# Side-chain swaps in a nanobody against a Bacteroidota DUF3575 protein

The nanobody covers a patch of strands and adjoining loops on a DUF3575 domain-containing protein from Bacteroidota, where aromatic and aliphatic side chains lie among polar and acidic ones. All structures and binding changes here come from computational prediction, and none is measured.

Target sequence: MKNFFLITLFSLLSFTVFAQSNVRLGYQGVFYPHIGETFFGPNASVEANMGNHFSLNLNIGYLKDHQVIAVNSDIITRSLKFEPEIRFFPRQGLKGFFVGARMSYSNFSSVLKQGNERVSFPTPGEDSVFGFGGVLGFQANFTEHLMLSTSVGLGVESENGEAMPSLTIGMGYRF

Starting nanobody: DVQLVESGGGLVQPGGSLRLSCAASESLSRFTPMAWYRQGPGEQRELVAVILSNGGASYADSVKGRFTISRDNAKNMVYLLMSNLRPEDTAVYYCNRNPNAPWGQGTQVTVSS

Predicted structure:
């Protein structure tokens, strides 16, 4: 079921490729100041031109954090993030500096490792989080088809309102 | 820094119960694990129990079946319910998110007849 949904989603996005778009692979990180931890991991993005200097960027990220809580006790937390983002490029062609508004949906799961044992917690809980924030970024074309996208962001993912900085980088193919 | 204030300790007889509380001065991240540690006289601080944001919990072998950790993220509270206490549970109990974060003053639990 998940694979069918992802295949269907990529198929629909392929139909939008005719409107100047790109696909990217990269990495991203989010720093949570109140716990002092950075979630970091790979991502994949698609971006489609929406006209009038705007684009829609859809990002899926798989981030991890590793915390040592005792000599032989570690917690590994994984985050699957889905991040739609509307971007504005002052210059045409989806290149140069941009500002954006990003929303996020994140699903977290944790594994406790104690010695040689792993304890997973399959019980669903409040492990899905919604967030939003702003981004400032830069896109560059190296060739007719090879491109780079980078951005820094500042968002909130909880009721506490603390801003969480982020960094995103990706390289990809421009159609 | 987040300040953590432990409370609820005291003197109890063997077989008794206590409920320890840990109040955080700031909002706890939903993804921050919280744990109780204890340090007996002349001993190293040891992990007693850990609780994840989704309520999953794990315990040291010496306290399994007797202690229960819980958390209330809306109130920024973590609890440790200790039942069937033994003299060897005598220690200063601390809550923390990880051993590299600042420690509170702890709360003394003394189990003595």
């Amino acid at each position: 079921m998940k694979n069918f949904f992802l295949i269907t989603l990529f198929s629909l996005l392929s139909f939008t490729v005719f409107a100047q778009s790109n696909v990217r692979l990269g990495y991203q990180g989010v720093f949570y100041p109140h716990i002092g931890e950075t979630f970091f991991g790979p991502n994949a993005s698609v971006e489609a031109n929406m006209g009038n200097h705007f684009s829609l960027n859809l990002n899926i990220g798989y981030l991890k954090d590793h915390q040592v809580i005792a000599v032989n006790s570690d917690i590994i937390t994984r985050s699957l993030k889905f991040e739609p983002e509307i971007r504005f490029f002052p210059r045409q062609g989806l290149k140069g500096f941009f500002v954006g508004a990003r929303m996020s949906y994140s699903n977290f799961s944790s594994v406790l490792k104690q010695g040689n044992e792993r304890v997973s917690f399959p019980t669903p809980g409040e492990d899905s989080v919604f967030g939003f924030g702003g981004v400032l970024g830069f896109q560059a074309n190296f060739t007719e088809h090879l491109m780079l996208s980078t951005s820094v962001g500042l968002g909130v993912e909880s009721e506490n309102g603390e801003a969480m900085p982020s960094l995103t980088i990706g390289m990809g193919y421009r159609f | 820094d987040v300040q953590l204030v432990e409370s609820g300790g005291g003197l109890v007889q063997p077989g008794g119960s206590l409920r320890l509380s840990c109040a955080a001065s700031e909002s706890l991240s939903r993804f921050t694990p919280m744990a109780w540690y204890r340090q007996g006289p002349g001993e190293q601080r040891e992990l007693v129990a850990v609780i994840l944001s989704n309520g999953g919990a794990s315990y040291a072998d010496s306290v399994k079946g007797r202690f229960t950790i819980s958390r209330d993220n809306a109130k920024n509270m973590v609890y440790l319910l200790m039942s069937n206490l033994r003299p060897e549970d005598t220690a200063v109990y601390y809550c923390n998110r990880n051993p590299n974060a600042p420690w509170g003053q702890g709360t003394q639990v003394t189990v003595s007849s």

Residues are numbered sequentially along each chain, without an antibody numbering scheme. Each step makes its swaps in the running best, initially the starting nanobody.

## Step 1: p.Val50Tyr/p.Ser58Gly

The p.Val50Tyr/p.Ser58Gly variant should bind far less tightly than the running best, and is dropped. In the binder's CDR2, Val50 rests against target Ile69 and Leu112, while Ser58 hydrogen-bonds to target Gln114. The variant has no reliable modelled placement, so crowding by tyrosine and loss of the serine hydroxyl are only possible causes.

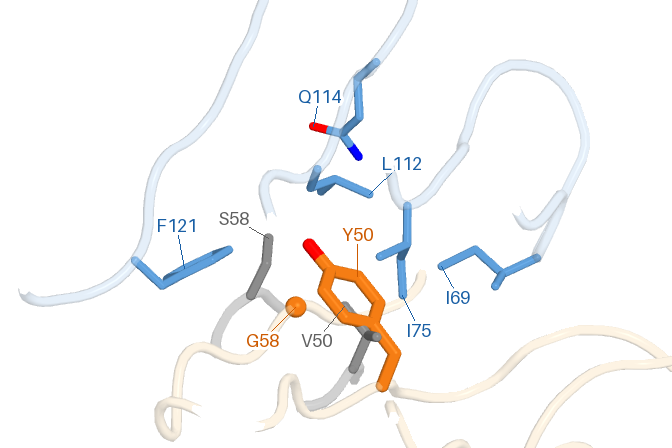
The p.Val50Tyr/p.Ser58Gly swaps near target Ile69, Leu112 and Gln114, with old side chains gray, new ones orange and target residues blue. Throughout, dashed lines are the polar contacts of just the one model drawn; the discussion ignores those that don't recur across predictions.

## Step 2: p.Val50Trp/p.Arg97Trp

Placed in the running best, p.Val50Trp/p.Arg97Trp sharply weakens predicted binding and is discarded. Arg97, in the binder's CDR3, only grazes target His34, Ile35 and Gln67 beforehand, and the new complex is too uncertain to interpret. Both aromatic replacements of Val50 may be too bulky, although neither is tested alone.

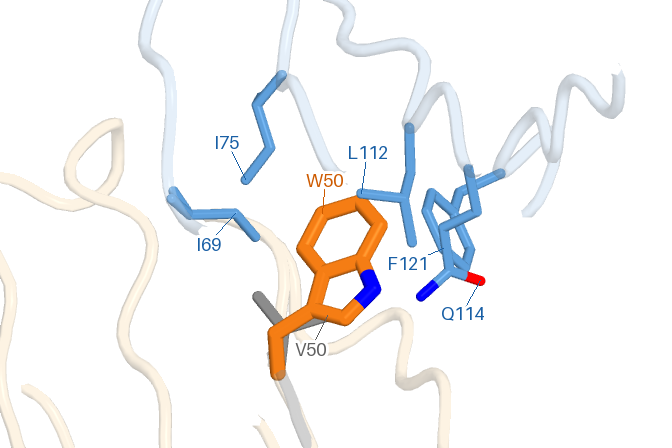
The p.Val50Trp swap laid onto the earlier design's pose, near target Ile69 and Leu112.

## Step 3: p.Phe31Trp/p.Pro99Ile

The p.Phe31Trp/p.Pro99Ile variant binds more tightly in the prediction and becomes the running best. In CDR1, binder Phe31 meets target Phe108, whereas the larger tryptophan also reaches Tyr32, Ile35 and Phe39. In CDR3, Ile99 keeps proline's contact with target Ile69, adds Val68, and forms a main-chain hydrogen bond with that valine.

Unlike proline, isoleucine has a backbone NH to donate. Either this or the broader aromatic packing could explain the gain.

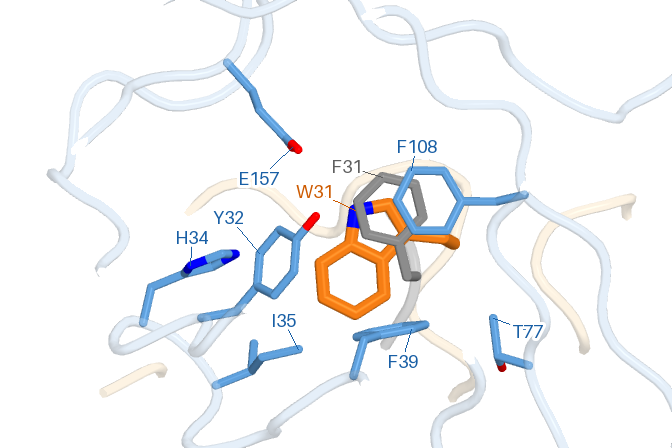
The p.Phe31Trp swap among target Tyr32, Ile35, Phe39 and Phe108.

## Step 4: p.Glu26Asp/p.Leu52Trp

The p.Glu26Asp/p.Leu52Trp variant should bind much more weakly than the running best, and is set aside. Binder Glu26 in CDR1 lies near the like-charged target Glu162, and aspartate keeps that charge. Binder Leu52 in CDR2 nestles against target Ile75, Ser110 and Phe121, where tryptophan may not fit. No dependable pose emerges to check this.

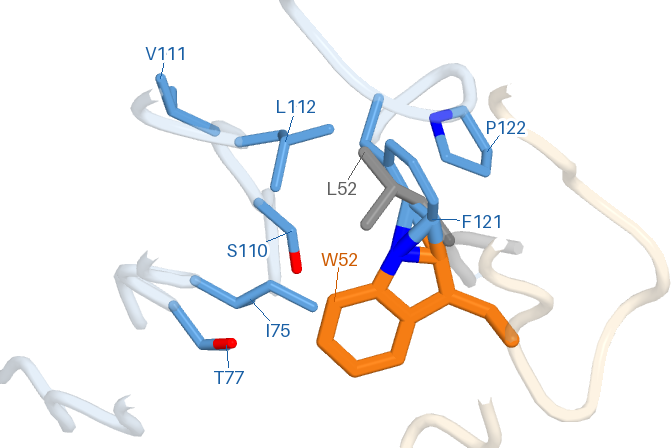
The p.Leu52Trp swap near target Ile75, Ser110 and Phe121.

## Step 5: p.Arg97Ser

Introducing p.Arg97Ser lowers predicted binding, so arginine stays. In the running best, binder Arg97 lies against target Ile35 and hydrogen-bonds to its backbone. Serine merely brushes target Ile69, the pose shifts, and binder Trp31 loses target Tyr32. The long arginine probably helps hold the binder in position.

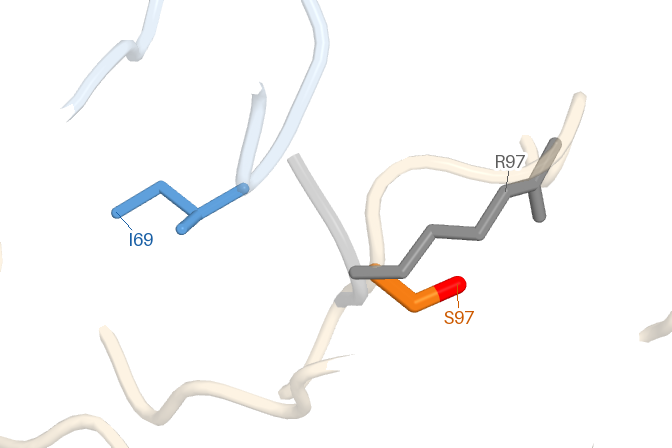
The p.Arg97Ser swap near target Ile69, with the old binder laid onto the new pose.

## Step 6: p.Thr32Ile/p.Ser53Leu

The p.Thr32Ile/p.Ser53Leu variant is predicted to bind more tightly, and both swaps carry forward. Binder Ile32 in CDR1 settles against target Ile35, which threonine only skims in the preceding model. In CDR2, Ser53 has slight contact with target Ser110, while leucine spreads across Phe108 to Ser110 and Gly125 to Asp127. Both swaps plausibly bury more nonpolar surface, but their shares are not separated.

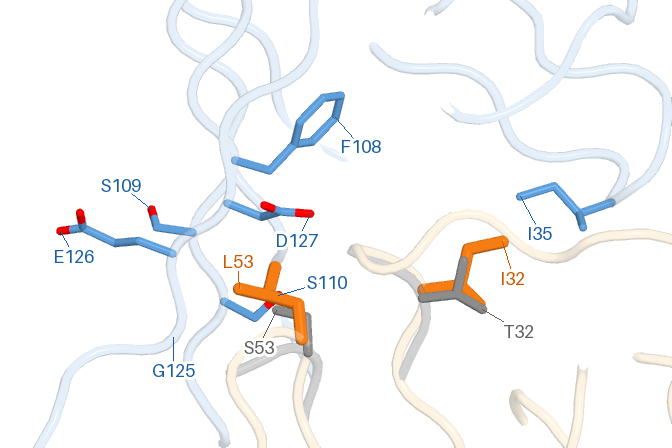
The p.Thr32Ile/p.Ser53Leu swaps beside target Ile35, Phe108, Ser109 and Asp127.

## Step 7: p.Trp31Leu

The p.Trp31Leu variant should bind less tightly than the running best, which keeps tryptophan. Binder Leu31 still touches target Tyr32 and Phe108 but loses Ile35 and Phe39. Hydrophobicity alone seems insufficient here, since spanning this cluster appears to take a broad ring system.

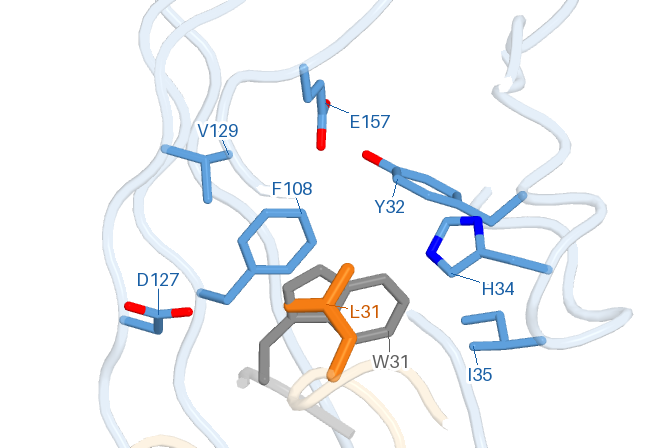
The p.Trp31Leu swap near target Tyr32, Ile35 and Phe108.

## Step 8: p.Asn54Tyr/p.Ile99Val

In the running best, p.Asn54Tyr/p.Ile99Val causes a large fall in predicted binding and is not kept. Binder Asn54 in CDR2 sits at the fringe of target Thr123 to Glu126, and binder Ile99 engages target Val68 and Ile69. Tyrosine adds bulk and valine trims a nonpolar side chain, but the model cannot place the variant with confidence, and the cause remains open.

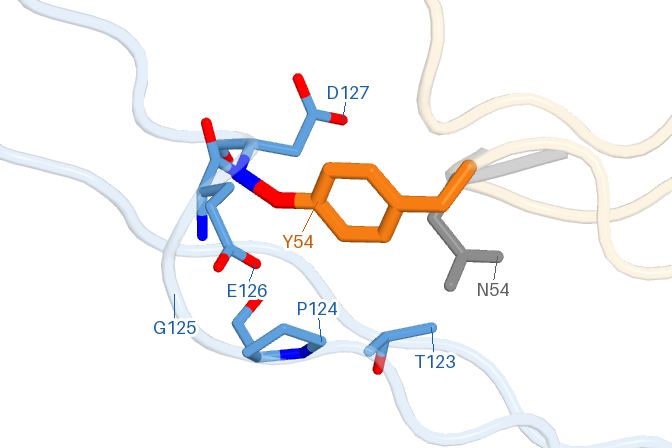
The p.Asn54Tyr swap beside target Thr123 to Asp127.

## Step 9: p.Ser29Pro

With p.Ser29Pro, computed binding is tighter, giving a new running best. Binder Ser29 in CDR1 hydrogen-bonds to target Asn160, whereas proline only lightly meets Ile35, Glu159 and Asn160. These contacts do not explain the gain. Proline may instead restrain the loop in a useful shape.

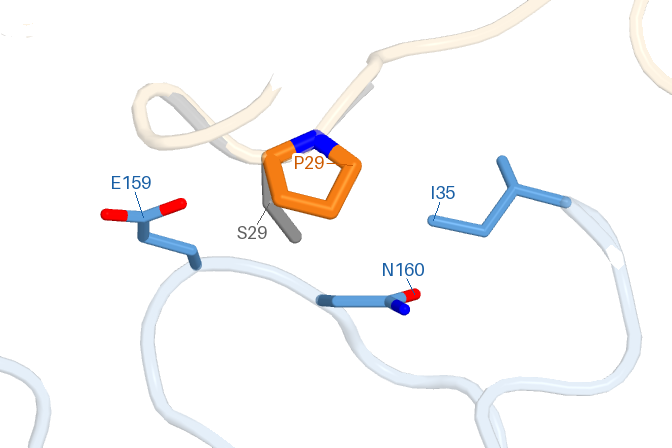
The p.Ser29Pro swap near target Ile35, Glu159 and Asn160.

## Step 10: p.Pro29Lys

The p.Pro29Lys variant should bind more weakly than the running best, so proline remains. Binder Lys29 replaces proline's light contacts with packing against target Tyr32, a salt bridge to Glu157 and a hydrogen bond to Asn160. Exposed polar pairs compete with water, and may not repay the loss of loop rigidity.

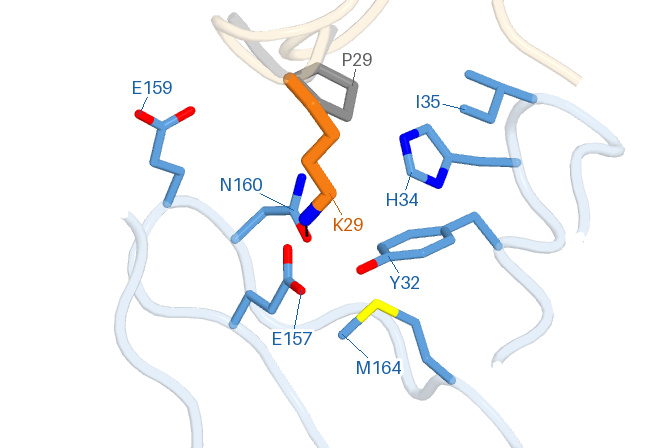
The p.Pro29Lys swap near target Tyr32, Glu157 and Asn160.

## Step 11: p.Trp31Phe/p.Leu53Ser

Restoring the starting residues with p.Trp31Phe/p.Leu53Ser reduces predicted binding, and neither swap is adopted. Binder Phe31 keeps target Tyr32, Phe39 and Phe108 but lacks tryptophan's reach to Ile35 and Thr77. Binder Ser53 trades leucine's contact with target Phe108 and Ser109 for a hydrogen bond to Asp127. Lost packing at either position could account for the decline.

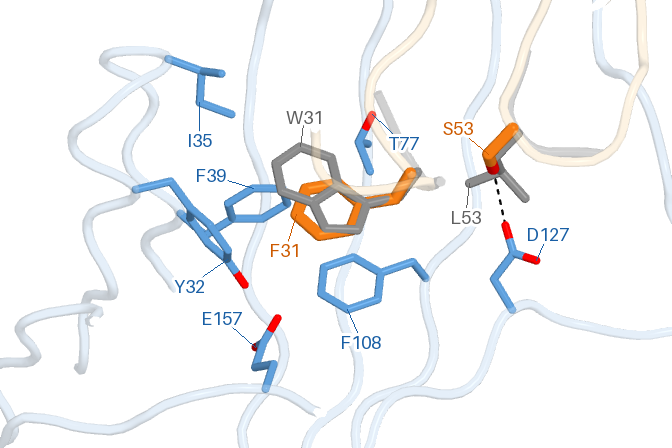
The p.Trp31Phe/p.Leu53Ser swaps near target Tyr32, Phe39, Phe108 and Asp127.

## Step 12: p.Gly56Tyr

The p.Gly56Tyr variant is expected to bind about as tightly as the running best, which stands. Binder Gly56 in CDR2 just reaches target Phe121. Tyrosine leans on target Ser120 and hydrogen-bonds to the Val119 backbone, suggesting that this edge has room for a ring but little reward for it.

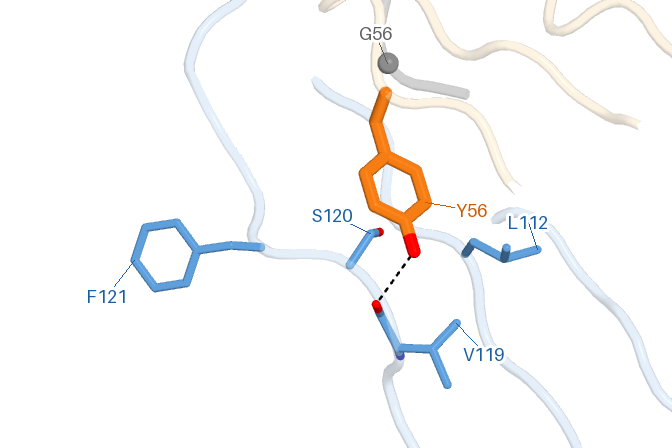
The p.Gly56Tyr swap near target Val119, Ser120 and Phe121.

## Step 13: p.Pro29Thr/p.Gly56Ser

The p.Pro29Thr/p.Gly56Ser variant should bind far less tightly than the running best, and is dropped. Binder Thr29 gains a hydrogen bond to target His34, and binder Ser56 meets target Phe121 more fully than glycine does. Neither contact explains the fall. Losing proline's restraint is a plausible contributor, though the serine cannot be excluded.

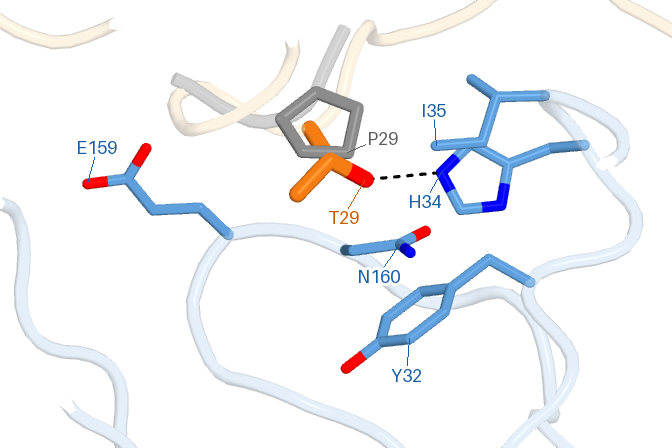
The p.Pro29Thr swap near target His34, Ile35 and Asn160.

## Step 14: p.Asn98Ile

Placing p.Asn98Ile in the running best greatly weakens predicted binding, so asparagine is retained. Binder Asn98 in CDR3 hydrogen-bonds to target Glu37 and Gln67. Isoleucine touches Gln67 but can make neither side-chain bond, probably leaving these polar groups poorly satisfied.

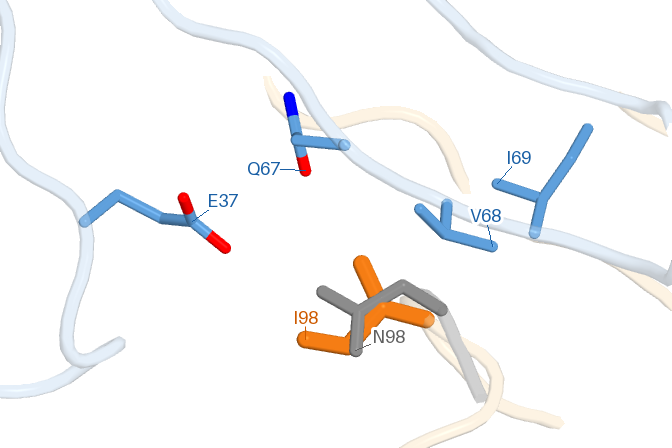
The p.Asn98Ile swap near target Glu37 and Gln67.

## Step 15: p.Pro33Lys

The p.Pro33Lys variant binds much less tightly in the prediction and is discarded. Binder Pro33 in CDR1 sits against target Gln67 and Ile75. Lysine keeps both and adds hydrogen bonds, from its backbone to target Gln67 and from its side chain to Ser110. However, binder Leu52 loses target Ser110 and Val111, and binder Leu53 loses target Phe108, suggesting that the long, charged side chain disturbs CDR2 packing.

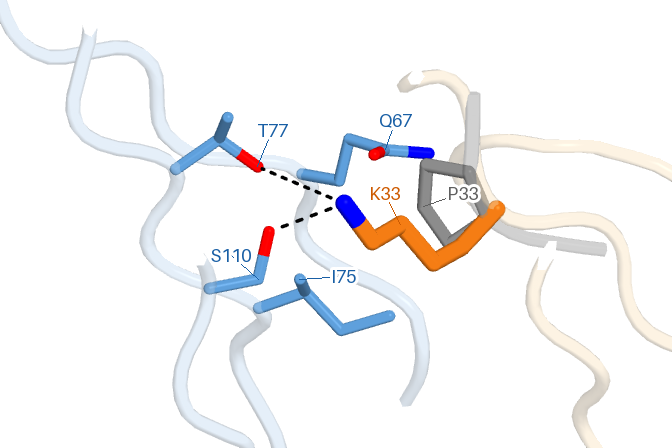
The p.Pro33Lys swap near target Gln67, Ile75 and Ser110.

## Step 16: p.Pro33Ala

The p.Pro33Ala variant should bind more tightly than the running best, and replaces it. Binder Ala33 keeps proline's contact with target Ile75 and forms a backbone hydrogen bond to Gln67, while binder Trp31 gains contact with target Glu37. Lysine makes that backbone bond too, so alanine's likely advantage is freeing the backbone NH without displacing the neighboring leucines.

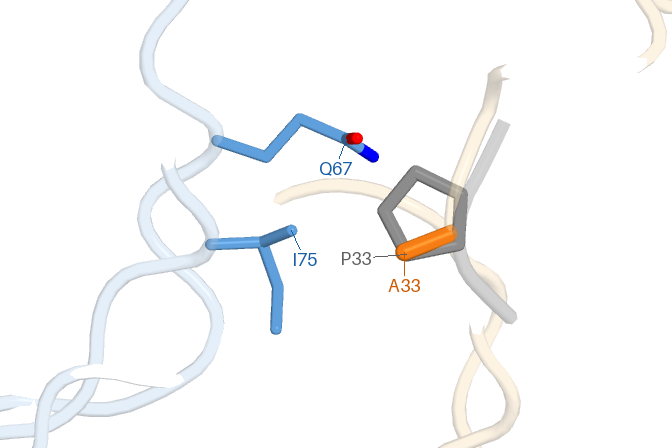
The p.Pro33Ala swap beside target Gln67 and Ile75.

## The resulting design

The best design overall carries p.Ser29Pro/p.Phe31Trp/p.Thr32Ile/p.Pro33Ala/p.Ser53Leu/p.Pro99Ile. It is predicted to bind far more tightly than the starting nanobody, with a confidently modelled interface.

Final nanobody: DVQLVESGGGLVQPGGSLRLSCAASESLPRWIAMAWYRQGPGEQRELVAVILLNGGASYADSVKGRFTISRDNAKNMVYLLMSNLRPEDTAVYYCNRNINAPWGQGTQVTVSS

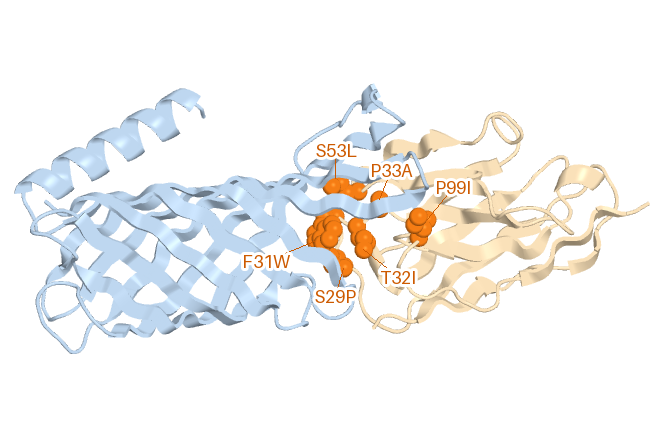
The whole final complex, with the target pale blue, the binder pale orange and side chains that differ from the start as orange spheres.

## What the target wants from a binder

In CDR1, the predictions favor a large aromatic at binder position 31, with tryptophan spanning target Tyr32, Ile35, Phe39 and Phe108. Nearby they favor a rigid proline at 29 and a small alanine at 33, whose backbone bonds to target Gln67. In CDR3, they favor Arg97 for reaching the target Ile35 backbone and a polar Asn98 facing target Glu37.

Aliphatic binder residues supply much of the remaining interface: Ile32 against target Ile35, Val50 and Ile99 against Ile69, Leu52 against Ile75 and Phe121, and Leu53 against Phe108. Support for these is less direct, because each is varied only alongside another swap.

The predictions disfavor shrinking binder positions 31 or 97, making 98 nonpolar, and placing lysine at 29 or 33. Aromatics at 50, 52 and 54 warrant caution, though they appear only in paired swaps. Added hydrogen bonds or salt bridges do not by themselves improve predicted binding, and seem most useful when packing and loop shape are preserved.